Changes to a minibinder against a Streptomyces CHAD domain-containing protein

Target, the CHAD domain-containing protein: MNELAGIADRLPLSTQIHPEPRSGTGEDLEDAIRDLTRRFTYLAYTVATRDRQAQRYPHRYTPQLREGTAALARAATPTGRALAALGEAVTAAGRLHHLTHSPPGTGYTGDLQHTRTVLADHITQARTQLFAAARQLRADAHRLLATQTPPAPAALTTRPVAAAPSSPRGRSR

Starting binder: DEDEEDEEEFRRFQAVLYLARLFIEDEPEVQAFARLEDEYLNAEDPDEFFRENKDEMLSAARAAVAELEEHLAR

All structures and shifts in binding below are computed rather than measured.

Mutant 1. The binder changes are L to V at position 17 and H to Y at position 71, where the old residues graze target Y42 and M1, respectively. Predicted binding surpasses that of the starting design, and this mutant becomes the parent. V17 makes no steady contact, while Y71 rests against target M1, so the larger ring is the likelier contributor.

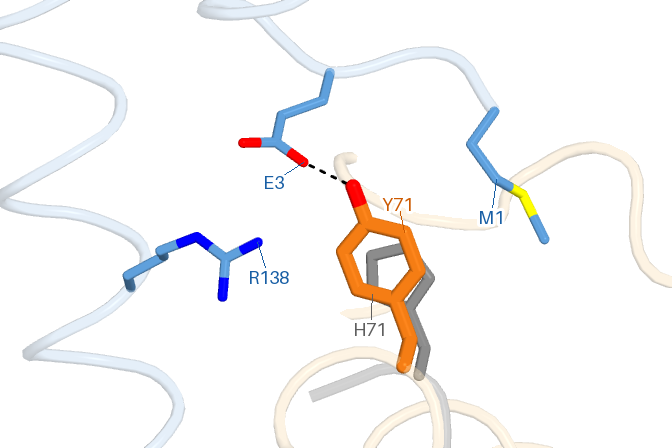
H to Y at position 71 near target M1, E3 and R138, with the old side chain gray, the new one orange and target residues blue. Dashes in these pictures mark polar contacts in a single prediction; the text follows the consensus of the predictions, so the two can differ.

Mutant 2. Q to R at position 14 and L to E at position 68 replace residues lying against target L65 and L145, respectively. Modelled recognition of the target is far poorer than in the parent. No reliable bound structure emerges, so any explanation is tentative, but both changes put a charge beside a target leucine.

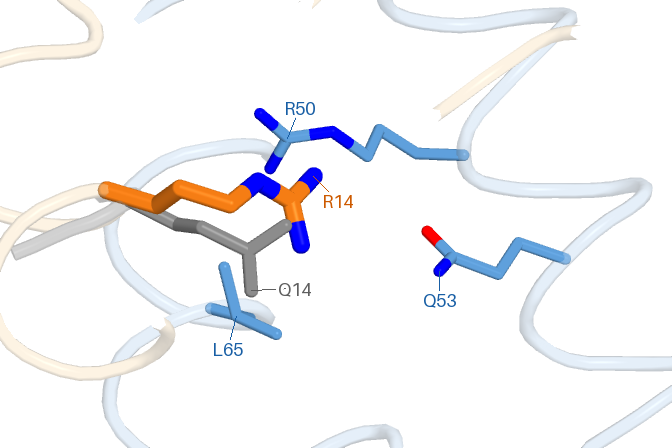
Q to R at position 14, with target R50, Q53 and L65.

Mutant 3. The changes are Y to V at position 18, F to P at position 23 and Y to E at position 71. Y18 touches target Y42, T46, R50, L65 and L72; F23 covers target L137, R138 and A141; Y71 meets target M1. The result is a large predicted loss of affinity. V18 reaches only target R50 and G68, while P23 and E71 hydrogen-bond to the target's N-terminal backbone. These bonds probably cannot repay the lost aromatic packing.

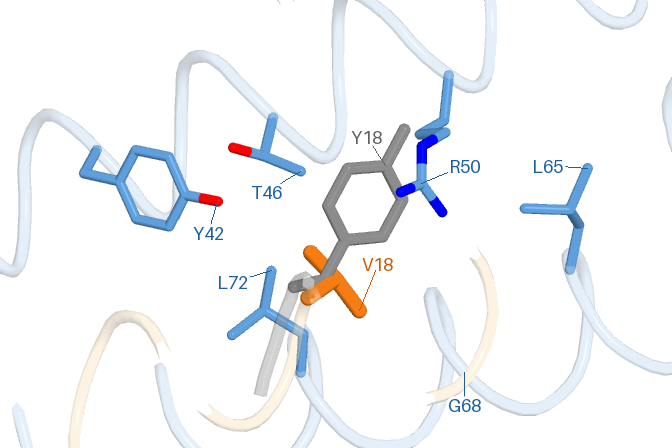
Y to V at position 18, with target Y42, T46, R50, L65, G68 and L72.

Mutant 4. D to E at position 47 alters a salt-bridge partner of target R60, and L to F at position 68 alters a contact with target L145. On this prediction, the pair would make binding weaker. E47 trades the bridge for a hydrogen bond to target H59. F68 moves onto target A141, which binder F23 leaves. Either rearrangement could be the cost.

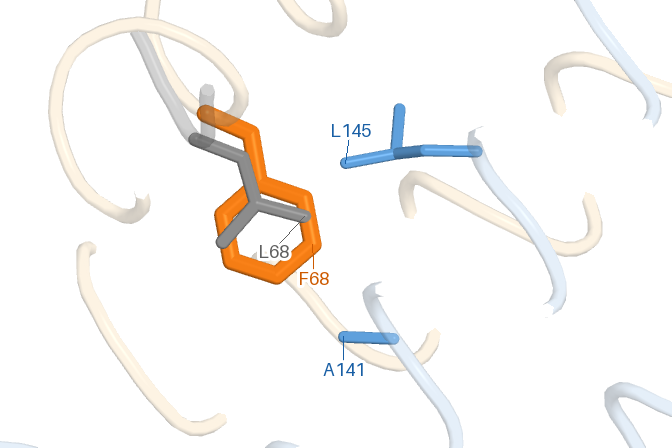
L to F at position 68, with target A141 and L145.

Mutant 5. The changes are R to Q at position 11, Q to M at position 14, I to R at position 24 and E to L at position 25. R11 touches target R60 and T62, Q14 touches target L65, I24 has no steady partner, and E25 forms salt bridges with target R38 and R39. Computed binding trails far behind the parent's. M14 stays on target L65, Q11 and R24 make only glancing contacts, and L25 merely leans on target R39. Losing the acid beside those arginines is a plausible cause.

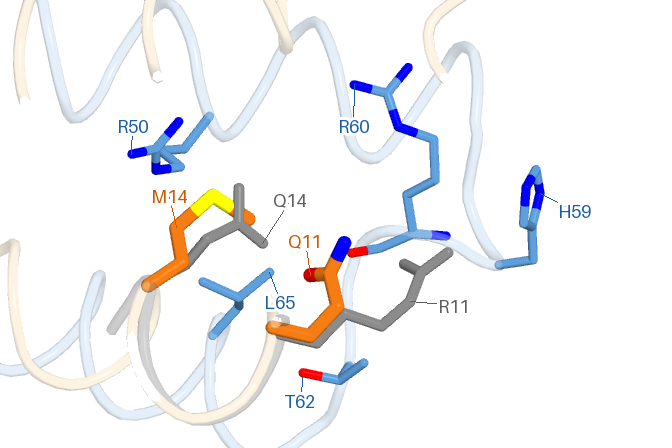
R to Q at position 11 and Q to M at position 14, with target R50, R60, T62 and L65.

Mutant 6. L to M at position 41 and Y to W at position 71 replace residues touching target Q53 and M1, respectively. Predicted recognition is poorer than in the parent. M41 adds a contact with target R50, and W71 leaves target M1 for R138. Leaving M1 may matter, but the contacts give no clear explanation.

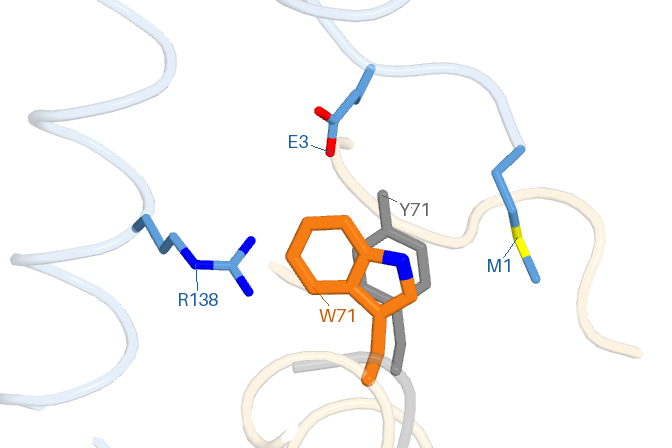
Y to W at position 71, with target M1, E3 and R138.

Mutant 7. The changes are R to L at position 11, A to V at position 15 and L to M at position 68. R11 hydrogen-bonds to the target R60 backbone, A15 sits against target Q64, and L68 against target L145. Modelled affinity falls steeply. The binder shifts: L11 loses the hydrogen bond, V15 meets target G68, and M68 only brushes target A141. Binder Q14 and Y18 both leave target L65, suggesting that valine crowds the first helix out of place.

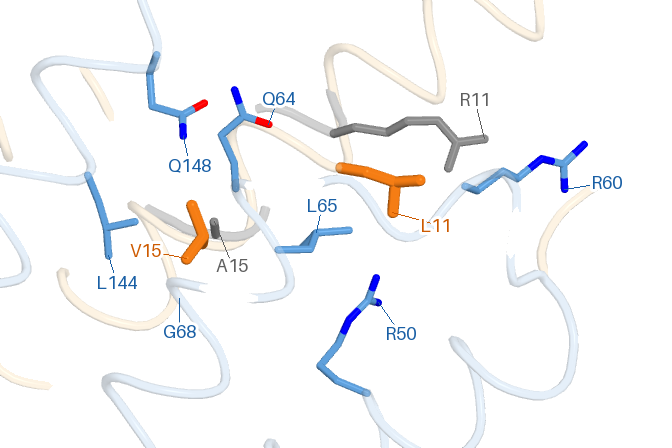
R to L at position 11 and A to V at position 15, with target R60, Q64, L65 and G68.

Mutant 8. The changes are R to T at position 11, F to L at position 13 and L to M at position 72. R11 lies near the like charge of target R60, F13 touches target Q148, and L72 touches target R138, A141 and H142. Binding is predicted to be stronger, making this the new parent. T11 hydrogen-bonds to target T62 and meets L65, L13 skims target Q148, and M72 reaches target L145. Charge relief alone seems insufficient, since Q and L at position 11 also offered it; threonine's hydroxyl or methionine's reach may be the difference.

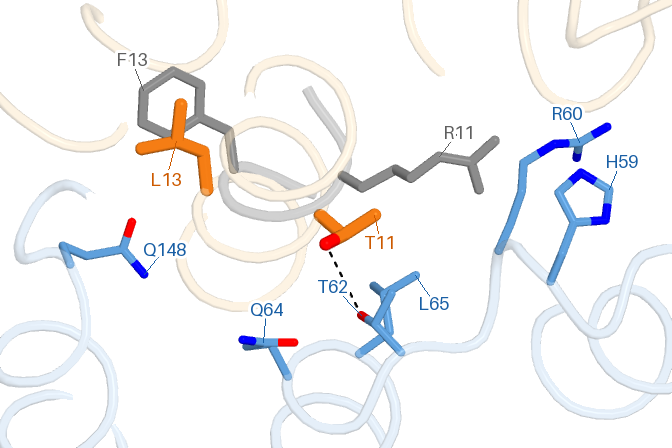
R to T at position 11 and F to L at position 13, with target R60, T62, L65 and Q148.

Mutant 9. The changes are R to K at position 12, A to E at position 15 and L to F at position 41. R12 touches target Q64 and Q148, A15 target L65, and L41 target Q53. Predicted binding falls far short of the parent's. K12 and F41 keep only part of the old contacts. E15 presses against target Q64, L65 and G68, and binder T11 loses its bond to target T62. As with valine, position 15 appears to lack room.

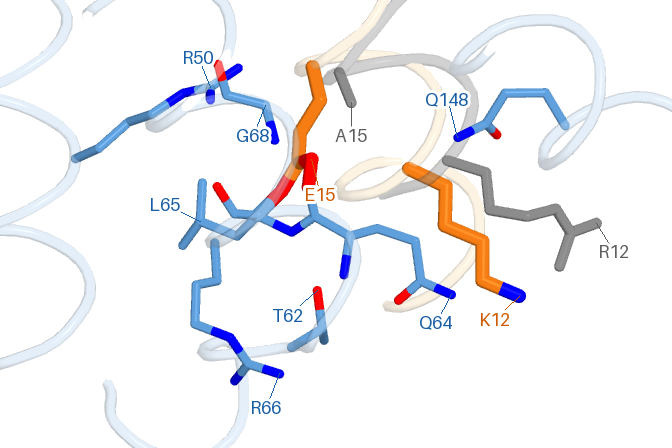
A to E at position 15 and R to K at position 12, with target Q64, L65, G68 and Q148.

Mutant 10. L to F at position 68 and E to R at position 69 replace residues that both touch target L145. Computed recognition improves over the parent, and both changes carry forward. F68 spans target A141 and L145, while R69 lies along L145 and hydrogen-bonds to its backbone. F68 also appeared in mutant 4, so its value may depend on its neighbours, or the gain may come from R69.

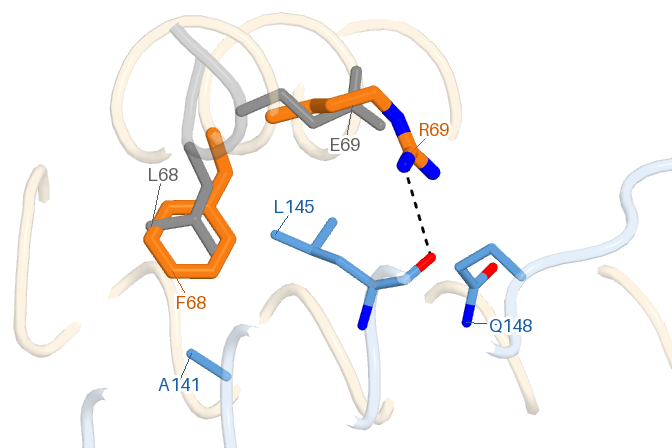
E to R at position 69 and L to F at position 68, with target A141, L145 and Q148.

Mutant 11. The changes are E to D at position 7, E to D at position 9, F to L at position 50 and R to H at position 69. E7 forms a salt bridge with target R60, E9 has no steady partner, F50 grazes target R60, and R69 bonds to the target L145 backbone. Predicted affinity drops. D9 and L50 behave as before, but D7 disengages, and H69 touches target L145 and P150 without the hydrogen bond. The shorter side chains at 7 and 69 probably fail to reach their polar partners.

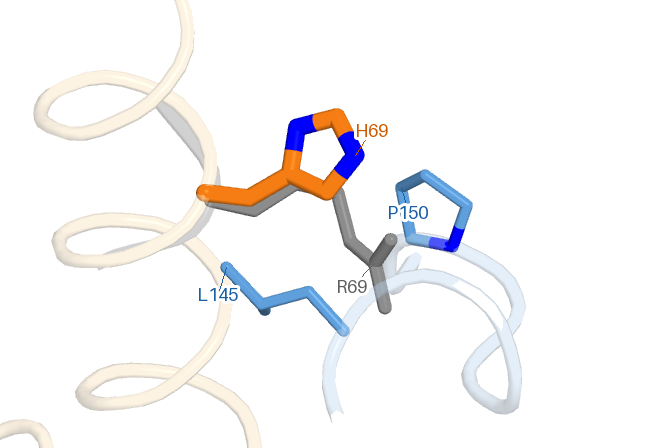
R to H at position 69, with the old binder laid onto the new pose beside target L145 and P150.

Mutant 12. The changes are E to M at position 7, Q to T at position 14, A to G at position 15 and Y to D at position 18. E7 pairs with target R60, Q14 and A15 lie near target L65, and Y18 touches target Y42, T46, R50, L65 and L72. On this prediction, binding would be stronger, and the mutant becomes the parent. M7 rests on target R60 and T14 on L65, while G15 makes only light contact. D18 and binder E37 both form salt bridges with target R50. Charge pairing and reduced bulk plausibly help, though no change is tested alone.

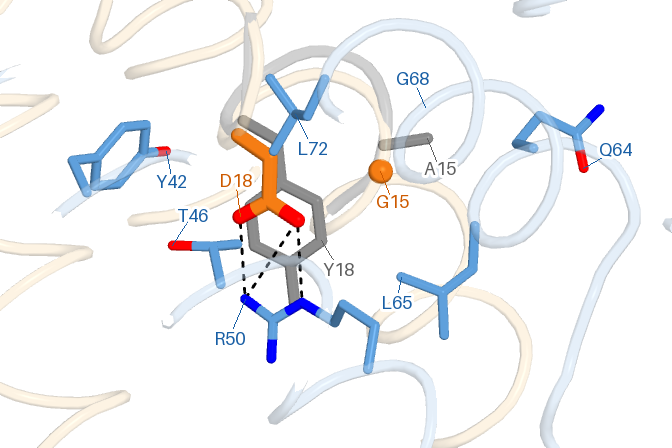
Y to D at position 18 and A to G at position 15, with target Y42, T46, R50, L65 and G68.

Mutant 13. The changes are M to D at position 7, L to I at position 19 and E to Y at position 37. M7 touches target R60, L19 nestles among target G68, A71, L72, D140, A141 and L144, and E37 pairs with target R50. Modelled binding trails the parent's. D7 gains a salt bridge to target R60, Y37 swaps its bridge for hydrogen bonds, and I19 retains only target A71 and A141. Isoleucine, branching nearer the backbone, seems to fill this pocket poorly.

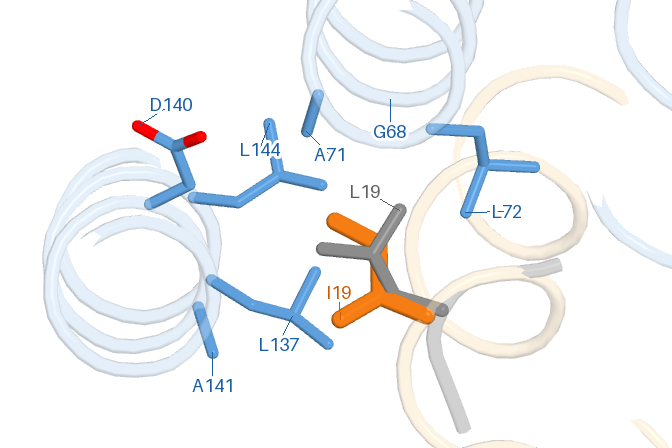
L to I at position 19, with target G68, A71, L72, D140, A141 and L144.

Mutant 14. The changes are L to S at position 41, V to F at position 65 and M to D at position 72. L41 touches target T49 and Q53, V65 grazes target L145, and M72 covers target R138, A141, H142 and L145. Predicted recognition is about equal to the parent's, and the parent stays. S41 hydrogen-bonds to target Q53 and D72 to H142, while F65 rests on target L145 and Q148. These gains may offset lost packing and the lost backbone bond from binder R69.

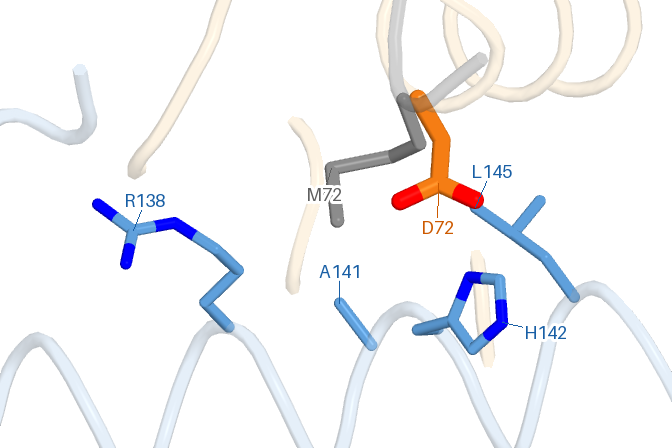
M to D at position 72, with target R138, A141, H142 and L145.

Mutant 15. D to V at position 18 replaces a salt-bridge partner of target R50, and F to W at position 23 replaces a ring against target N2, L137, R138 and A141. Computed affinity declines. W23 keeps the same partners, whereas V18 touches target G68 and L72 but leaves R50. The missing salt bridge is the likelier cause.

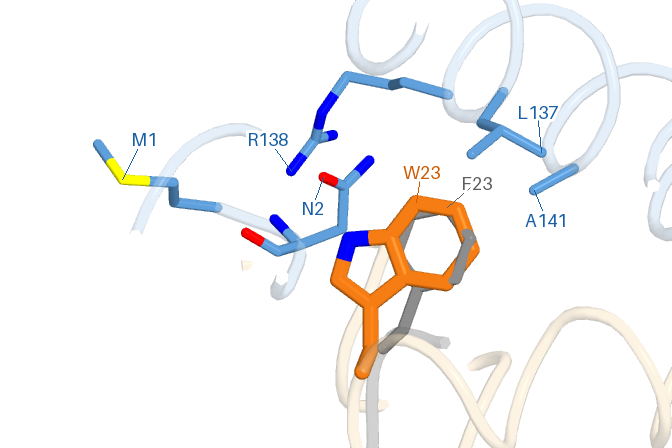
F to W at position 23, with target N2, L137, R138 and A141.

Mutant 16. R to L at position 12 and T to D at position 14 replace residues touching target T62, Q64 and R173, and target L65, respectively. The prediction is weaker binding. L12 meets target Q64 and Q148, and D14 leaves target L65 to pair with R50. Binder V16, L19 and L41 also lose contacts, so another salt bridge apparently does not compensate for looser packing.

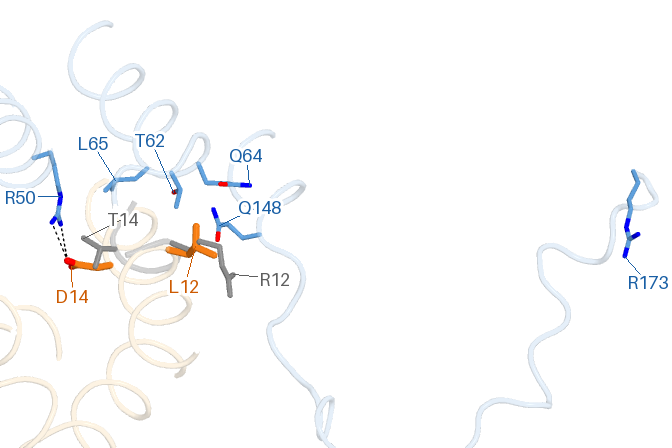
R to L at position 12 and T to D at position 14, with target R50, T62, Q64 and L65.

The best design is mutant 12, which also carries the changes from mutants 1, 8 and 10. It has a confidently modelled interface and far better predicted binding than the start.

Final binder: DEDEEDMEEFTRLTGVVDLARLFIEDEPEVQAFARLEDEYLNAEDPDEFFRENKDEMLSAARAAVAEFREYMAR

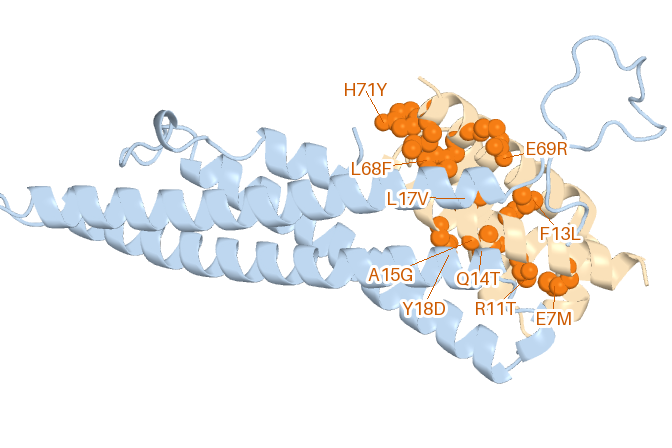
The final complex, with the target pale blue, the binder pale orange and side chains that differ from the start as orange spheres.

The predictions favor a nonpolar core of binder V16, L19, L22 and F23 against target Y42, L43, A71, L72, L137, A141, L144 and L145, with F68, R69 and M72 gathered around target L145 and Y71 beside target M1. They favor acids facing the target's arginines: D18 and E37 at R50, E25 at R38 and R39, and D47 at R60. Along the first helix, they favor small residues at 11, 14 and 15, with a hydroxyl at 11. They disfavor bulk at 15, charge at 14, valine at 18, isoleucine at 19, proline at 23 and loss of the acid at 25. Every mutant combines changes, so each single-position preference remains an inference.